Target, thioredoxin from Eimeriidae: MPSQLVKSAQEYDAATQEGTVVVTFFATWNGPSRQIKPFVEEQSNKKEYANFKFVQVDADECPELTEREDVSSMPTLKIYKNGKCIQNLAGANVNTVSECLKKLIQAN

Starting binder, a nanobody: QVQLQESGGGLVQPGGSLRLSCAASGDISSIEAMGWYRQSPGKQRELVATIASDGSTRHVYSVKGRFTISRENAKNAWYLQMNSLKPEDTGVYYCHAWLRGFRRSWGQGTQVTVSS

Structure prediction before any mutation:
């Protein structure tokens, strides 16, 4: 499933209320963000992750939301399950994201 | 810690020009990206433009071709050149910095009013 780009805190709260939600905070000027963003989009289209909702937040477009969520590194990956943040990967990279997603499937 | 100080706001007629300045002081080497934001009456603060440390820029569609963000390294200053101003550009303009450790600094804002 294509990822959803949220543009406000209200959209973020609505997007993360239910199910398993994978959120990526990114900044377009940030080198590691430029690497992780296409990787996460590729993962979002895999059939093994079809039940996961993928959400992206542009830190420049949502500075107040990024501050509210205590994002202190770019990129940051957050995992929500039924409205609760169960994982926070500051400074996420391809390896840590891949391992996180595999564990989420196994923890069924 | 970084302090940001905006200047250059004011009252201008439609079609006019203004140049906003943002002077940075403190730990300048910690600045990784700068931006200008604005808040129009009754609206949320919105992005206007950004400039990354490599000099690459981004302008939102509504200001593209009219506004230009730039940087003067020798003065630790950033600018927003605003041309062809419209009444809908009215608002408080804020300078914003992303710092190392992904902390943020905001200026206090400068008022821009475009009216006849």
């Amino acid at each position: 499933m294509p990822s959803q780009l949220v543009k406000s805190a209200q959209e973020y709260d609505a997007a993360t209320q239910e199910g398993t939600v994978v959120v990526t905070f990114f900044a377009t000027w940030n080198g590691p963000s430029r690497q992780i963003k296409p990787f996460v989009e590729e993962q979002s289209n895999k059939k093994e992750y079809a039940n996961f909702k993928f959400v992206q937040v542009d830190a420049d477009e949502c500075p107040e939301l990024t501050e509210r969520e205590d994002v202190s590194s770019m990129p940051t990956l957050k995992i929500y399950k039924n409205g609760k943040c169960i994982q926070n990967l500051a400074g996420a990279n391809v390896n840590t994201v891949s391992e996180c997603l595999k564990k989420l499937i196994q923890a069924n | 810690q970084v302090q940001l100080q905006e200047s250059g706001g004011g009252l201008v007629q439609p079609g006019g020009s203004l140049r906003l300045s943002c002077a940075a002081s403190g730990d300048i080497s910690s600045i990784e990206a700068m931006g200008w934001y604005r808040q129009s009456p009754g609206k949320q603060r919105e992005l206007v433009a950004t400039i990354a440390s490599d000099g690459s820029t981004r302008h939102v569609y509504s200001v593209k071709g009219r506004f230009t963000i730039s940087r003067e390294n020798a003065k630790n200053a950033w600018y927003l050149q605003m041309n062809s101003l419209k009444p809908e550009d009215t608002g408080v303009y804020y300078c914003h910095a992303w710092l190392r450790g992904f902390r943020r600094s905001w200026g206090q804002g400068t008022q821009v009013t475009v009216s006849s």

The site combined the target's Trp29 loop, an acidic stretch holding Asp58, Asp60 and Glu61, a helix bearing Pro63, Glu64, Thr66 and Glu67, and a loop from Val71 to Met74. Numbering is sequential along each chain and follows no antibody scheme; all mutations were in the binder. Every structure and effect described here was computed, and none was confirmed by experiment.

## Round 1

Ala33Asn/Gly101Arg changed a CDR1 residue resting on target Trp29 and a CDR3 residue that grazed target Ser72. The predicted effect was positive, and this became the best design so far. Both new residues kept the same partners, so the contacts did not explain the gain.

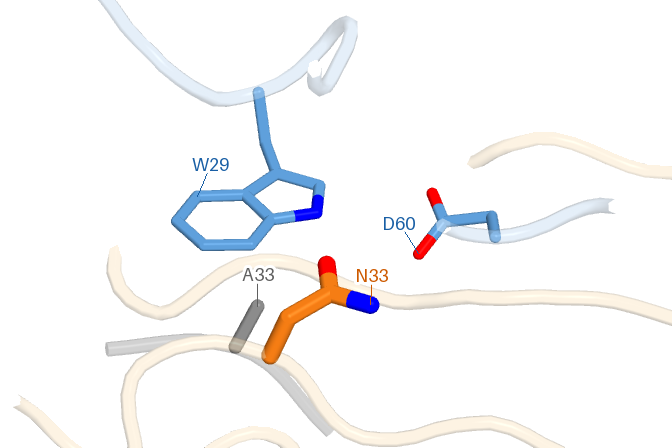
Ala33Asn near target Trp29 and Asp60, with the old side chain in gray, the new one in orange and target residues in blue. Throughout, dashed lines are the polar contacts of just the one model drawn; the description keeps to bonds found in a majority of the models.

## Round 2

Asn33Tyr/Arg58Asn replaced the neighbor of target Trp29 and a CDR2 arginine that formed salt bridges with target Asp58, Asp60 and Glu61. The variant was a far poorer predicted binder, with no reliable placement on the target. Lost charge pairing, added bulk beside Trp29, or both could have been responsible.

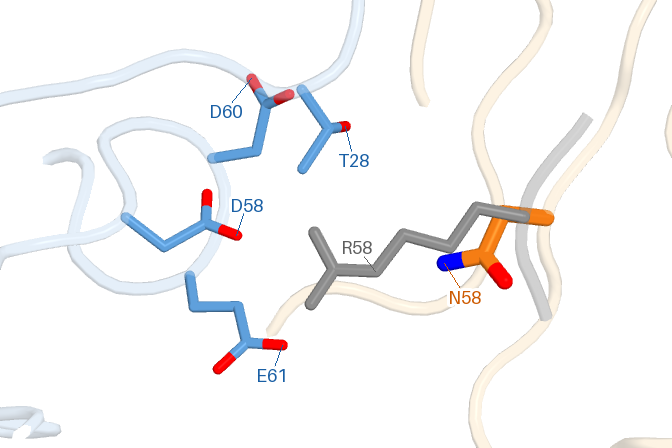
Arg58Asn near target Asp58, Asp60 and Glu61.

## Round 3

Arg58Phe/Phe102Tyr removed the same bridging arginine and added a hydroxyl to the CDR3 ring lying against target Trp29, Ser72 and Met74. The calculation strongly disfavored the pair and found no dependable complex. Phenylalanine cannot neutralize carboxylates, a plausible cause, although the tyrosine may have contributed.

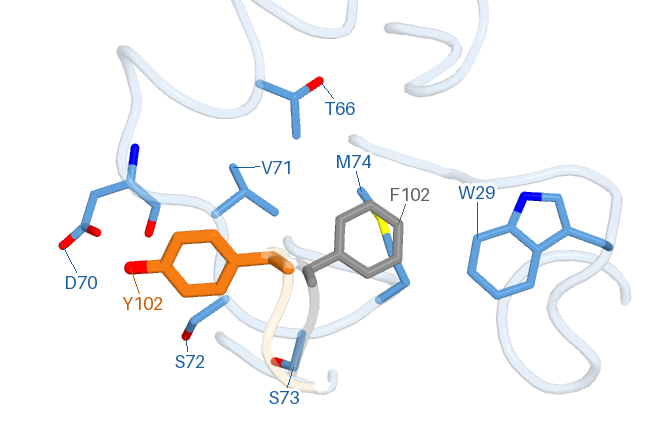
Phe102Tyr, overlaid on the earlier design's pose, near target Trp29, Ser72 and Met74.

## Round 4

Asn33Ala/Arg58Ala restored the original residue beside target Trp29 and truncated the arginine facing the acidic stretch. The result was far inferior by the score, and its pose was uncertain. Because Ala33 had been compatible with the starting interface, the missing salt bridges were the likelier cause.

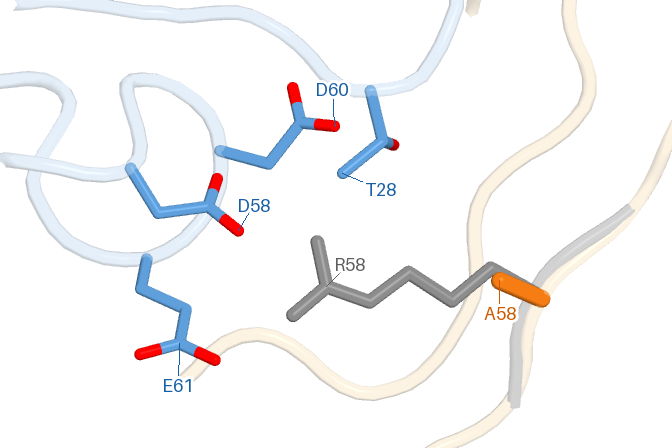
Arg58Ala, overlaid on the earlier design's pose, near target Asp58, Asp60 and Glu61.

## Round 5

Asn33Tyr/Arg101Lys enlarged the residue on target Trp29 and exchanged the basic side chain skimming target Ser72. The predicted effect was strongly negative, and no credible binding mode emerged. With Arg58 intact and the change at 101 conservative, crowding by Tyr33 was a reasonable suspicion.

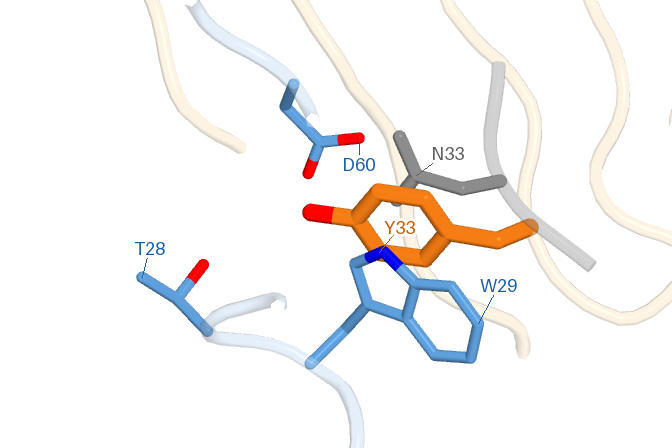
Asn33Tyr near target Thr28, Trp29 and Asp60.

## Round 6

Ala52Gly/Arg58Val removed a CDR2 methyl group touching target Trp29, along with the arginine's three salt bridges. This variant was a much poorer predicted binder and could not be placed with confidence. Short, nonpolar valine probably left the carboxylates without a partner, while glycine may have loosened the loop.

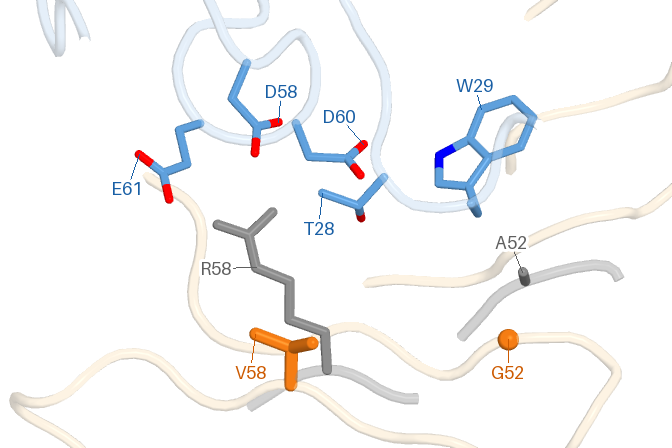
Arg58Val and Ala52Gly near target Trp29, Asp58, Asp60 and Glu61.

## Round 7

Arg101Lys/Arg104Gln altered two CDR3 arginines, the first brushing target Ser72 and the second lying against target Glu67. The calculation strongly favored the pair, which was carried forward. Lys101 remained peripheral, whereas Gln104 settled against target Pro63 and hydrogen-bonded to its backbone. A shorter, neutral amide seemed to suit this part of the helix, though its effect was not isolated.

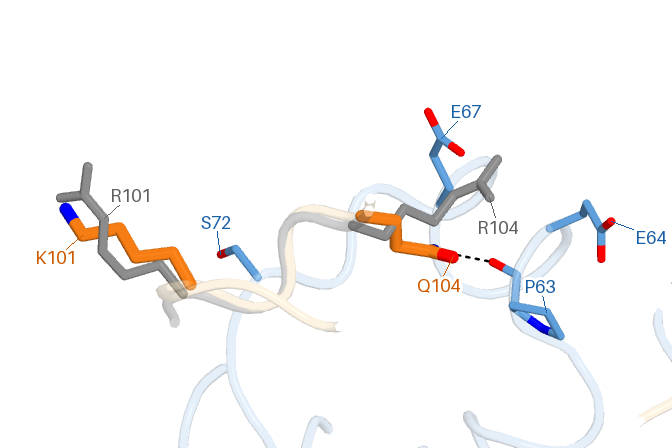
Arg104Gln and Arg101Lys near target Pro63, Glu67 and Ser72.

## Round 8

Lys101Gly/Gln104Arg returned two starting residues, replacing the lysine near target Ser72 and the glutamine on target Pro63. The design was far inferior by the score. Arg104 kept a hydrogen bond to the Pro63 backbone but lay against Glu67, and binder Trp98 also lost contact with Pro63. Close packing around the proline may therefore have mattered more than the hydrogen bond alone.

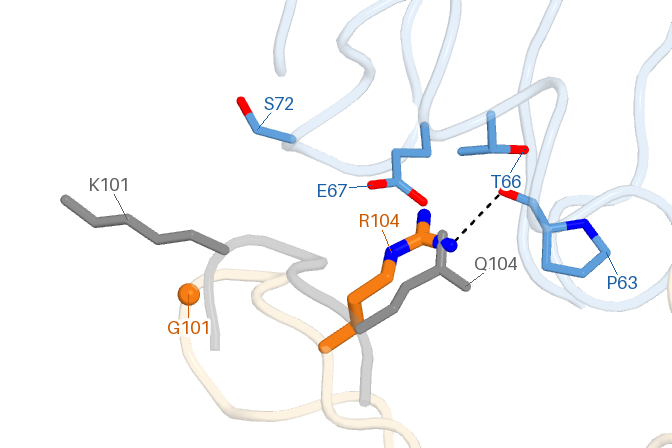
Gln104Arg and Lys101Gly near target Pro63, Glu67 and Ser72.

## Round 9

Trp98Tyr/Lys101Gly removed the lysine near target Ser72 and changed the CDR3 tryptophan that touched target Trp29, Ala59, Pro63 and Thr66 and hydrogen-bonded to Asp60. The predicted effect was neutral, and the pair was not kept. Tyr98 retained the packing except at Thr66 and bonded to the Ala59 backbone, while binder Asn33 picked up a hydrogen bond to Asp60. These exchanges apparently balanced. The tolerance of Gly101 also pointed to position 104 as the main factor in rounds 7 and 8.

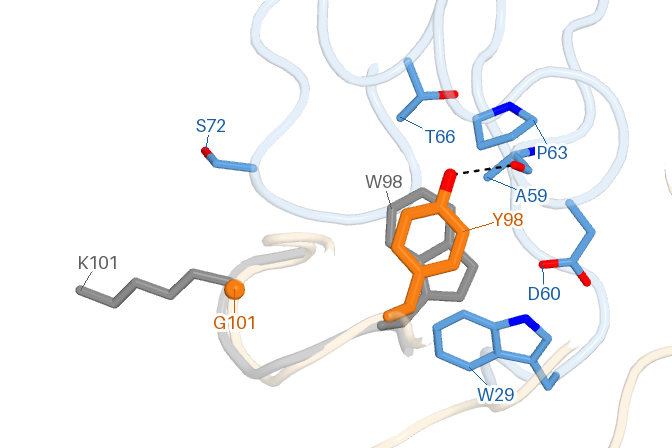
Trp98Tyr and Lys101Gly near target Trp29, Ala59, Asp60, Pro63 and Ser72.

## Round 10

His96Glu/Gln104Phe changed two CDR3 neighbors of target Pro63, a histidine at the edge of contact and the hydrogen-bonding glutamine. The calculation heavily disfavored the variant and gave no trustworthy pose. Glutamate brought negative charge toward an acidic surface, and phenylalanine had no side-chain donor for the backbone; either could have been costly.

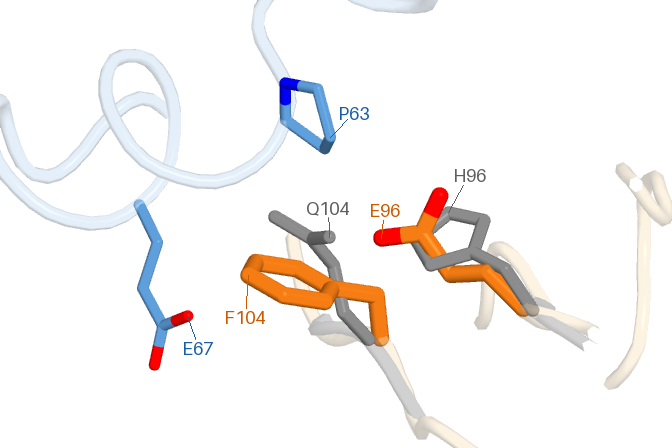
Gln104Phe and His96Glu, overlaid on the earlier design's pose, near target Pro63 and Glu67.

## Round 11

Phe102Ala alone removed the ring that lay against target Trp29, Ser72, Ser73 and Met74. The variant was a better predicted binder and became the best design so far. Ala102 nestled against Val71, Ser72 and Ser73, and binder Trp98 now reached Met74. The smaller residue probably let CDR3 fit this target loop more closely.

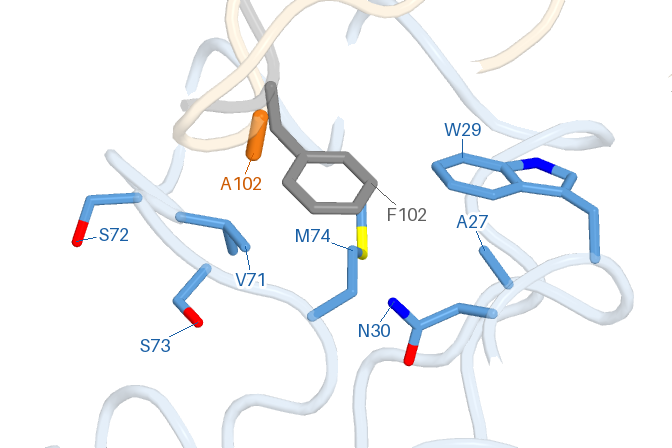
Phe102Ala near target Trp29, Val71, Ser72, Ser73 and Met74.

## Round 12

Thr50Tyr enlarged a CDR2 residue that had only light contact with target Asp60. The predicted effect was negative. Tyr50 hydrogen-bonded to target Thr28 and touched Trp29 and Asp60, but binder Leu47 and Arg58 lost their contacts with Asp60, and Trp98 lost Pro63. The ring seemed to displace more useful interactions than it supplied.

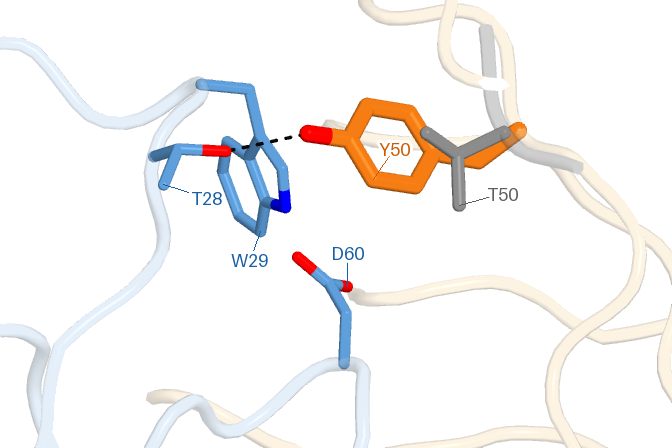
Thr50Tyr near target Thr28, Trp29 and Asp60.

## Round 13

Arg58Asp/Gln104Asn reversed the charge facing the target's acidic stretch and shortened the amide on target Pro63. The pair was far inferior by the score, with no well-defined complex. Repulsion from the three carboxylates was the obvious candidate, and asparagine may also have fallen short of the backbone.

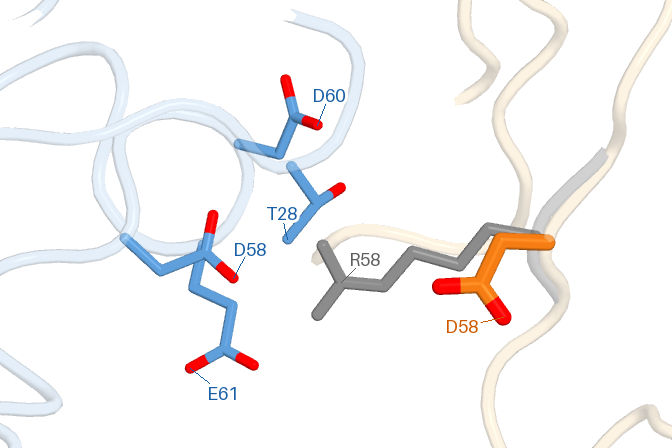
Arg58Asp, overlaid on the earlier design's pose, near target Asp58, Asp60 and Glu61.

## Round 14

Glu32Arg reversed the charge of a CDR1 residue resting on target Trp29. The calculation disfavored it. Arg32 still touched Trp29 but made no salt bridge, and binder Ala102 lost contact with target Val71. The cause was unclear, but extra positive charge was evidently no general advantage against this acidic site.

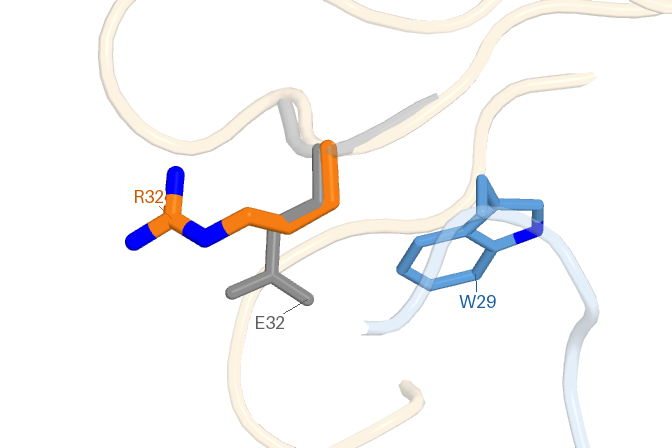
Glu32Arg beside target Trp29.

## Round 15

Lys101Arg/Gln104Thr exchanged the lysine skirting target Val71, Ser72 and Ser73 and the glutamine on target Pro63. The result was a poorer predicted binder. Arg101 stayed marginal, while Thr104 left Pro63 and hydrogen-bonded to Glu67. Binder Trp106 gained contacts with target Glu64 and Glu67, and Asn33 bonded to Asp60, but these apparently did not compensate for the lost hold on the proline.

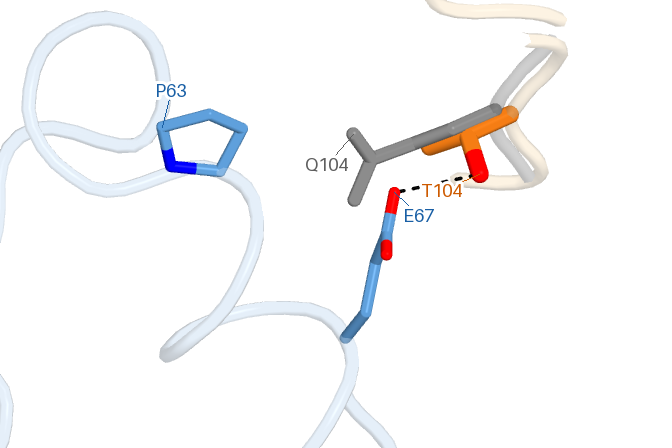
Gln104Thr near target Pro63 and Glu67.

## Round 16

Asn33Ala by itself restored the starting residue against target Trp29. The predicted effect was negligible, and Asn33 was retained. Ala33 still touched the indole, and binder Ala52 moved into contact with it as well. The amide thus appeared dispensable, which further implicated the loss of Arg58 in round 4.

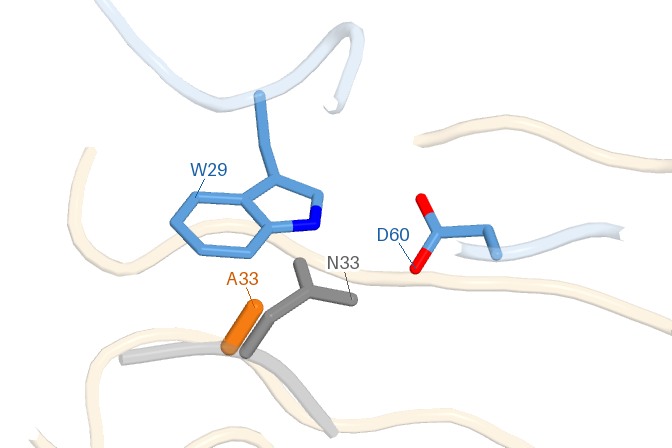
Asn33Ala near target Trp29 and Asp60.

## Round 17

Asn33Phe/Arg58Lys placed a ring where asparagine met target Trp29 and substituted another cation for the triply bridging arginine. The predicted effect was strongly negative. Phe33 touched Trp29 and Asp60, while Lys58 found no lasting partner. Lysine may have lacked the reach and broad hydrogen-bonding face of arginine, or the new ring may have disturbed the arrangement around Asp60.

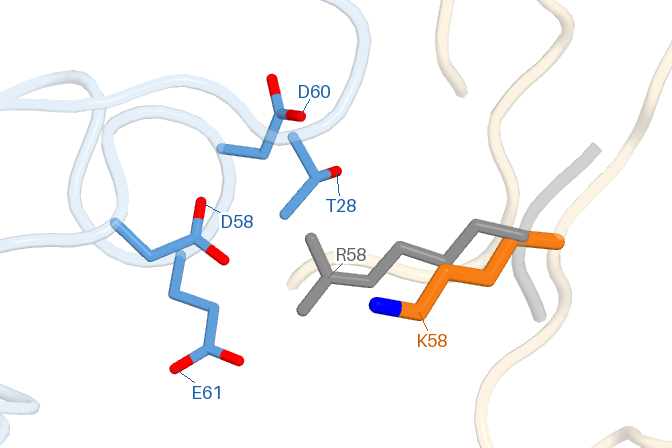
Arg58Lys near target Asp58, Asp60 and Glu61.

## Round 18

Asn33Asp turned the amide beside target Trp29 into a carboxylate of similar size. This design was inferior by the score. Asp33 kept the Trp29 contact but sat close to target Asp60. Since neutral alanine had been tolerated, repulsion between like charges was the probable reason.

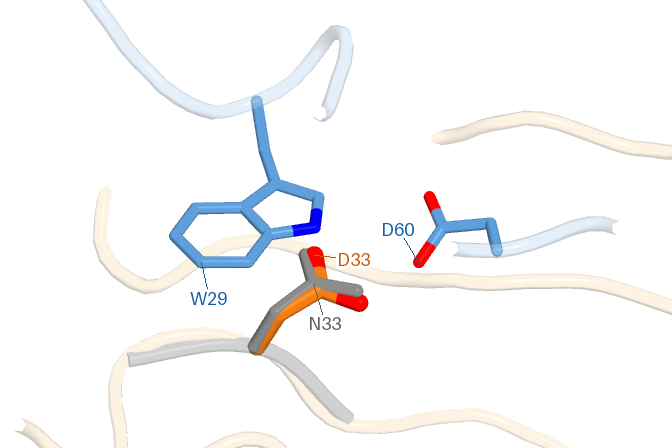
Asn33Asp near target Trp29 and Asp60.

## Round 19

Ala52Gly/Arg58Tyr removed a methyl group that grazed target Trp29 and replaced the arginine spanning the acidic stretch. The calculation disfavored the pair. Neither new residue held a consistent contact with the target. The lost salt bridges again offered the simplest explanation, although the penalty was milder than in the other rounds that changed Arg58.

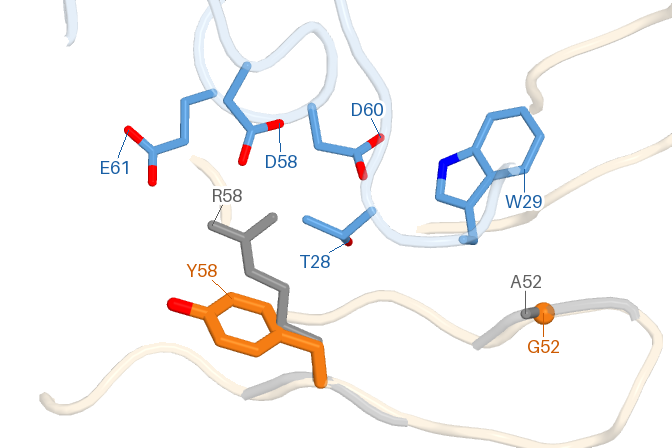
Arg58Tyr and Ala52Gly near target Trp29, Asp58, Asp60 and Glu61.

## The final design and the target's preferences

The best design overall came from round 11 and carried Ala33Asn/Gly101Lys/Phe102Ala/Arg104Gln. It was a far better predicted binder than the starting nanobody, with a confidently modelled interface.

Final sequence: QVQLQESGGGLVQPGGSLRLSCAASGDISSIENMGWYRQSPGKQRELVATIASDGSTRHVYSVKGRFTISRENAKNAWYLQMNSLKPEDTGVYYCHAWLRKARQSWGQGTQVTVSS

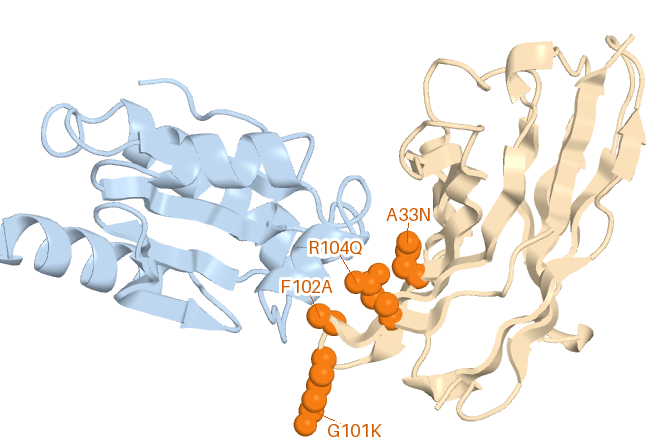
The final complex, with the target in pale blue, the binder in pale orange and the side chains that differ from the start as orange spheres.

The predictions favored arginine at binder position 58, bridging target Asp58, Asp60 and Glu61. Every variant without it fared worse, even with lysine, although each also carried a second mutation. They favored an aromatic residue at 98, tryptophan or possibly tyrosine, between target Trp29 and Pro63; glutamine at 104, packed on Pro63 and bonded to its backbone; and alanine over phenylalanine at 102, against the Val71 to Ser73 loop.

Beside target Trp29, glutamate was preferred to arginine at binder position 32, and a small neutral residue suited 33. Position 101 appeared permissive. Four binder framework residues, never varied, completed the modelled interface: Tyr37 and Leu47 at target Asp60, Arg45 paired with Glu64, and Trp106 alongside Tyr37 on Pro63. The predictions argued against negative charge near Asp60, against a bulky ring at 50 and probably at 33, and against new contacts gained at the expense of those on Asp60 and Pro63.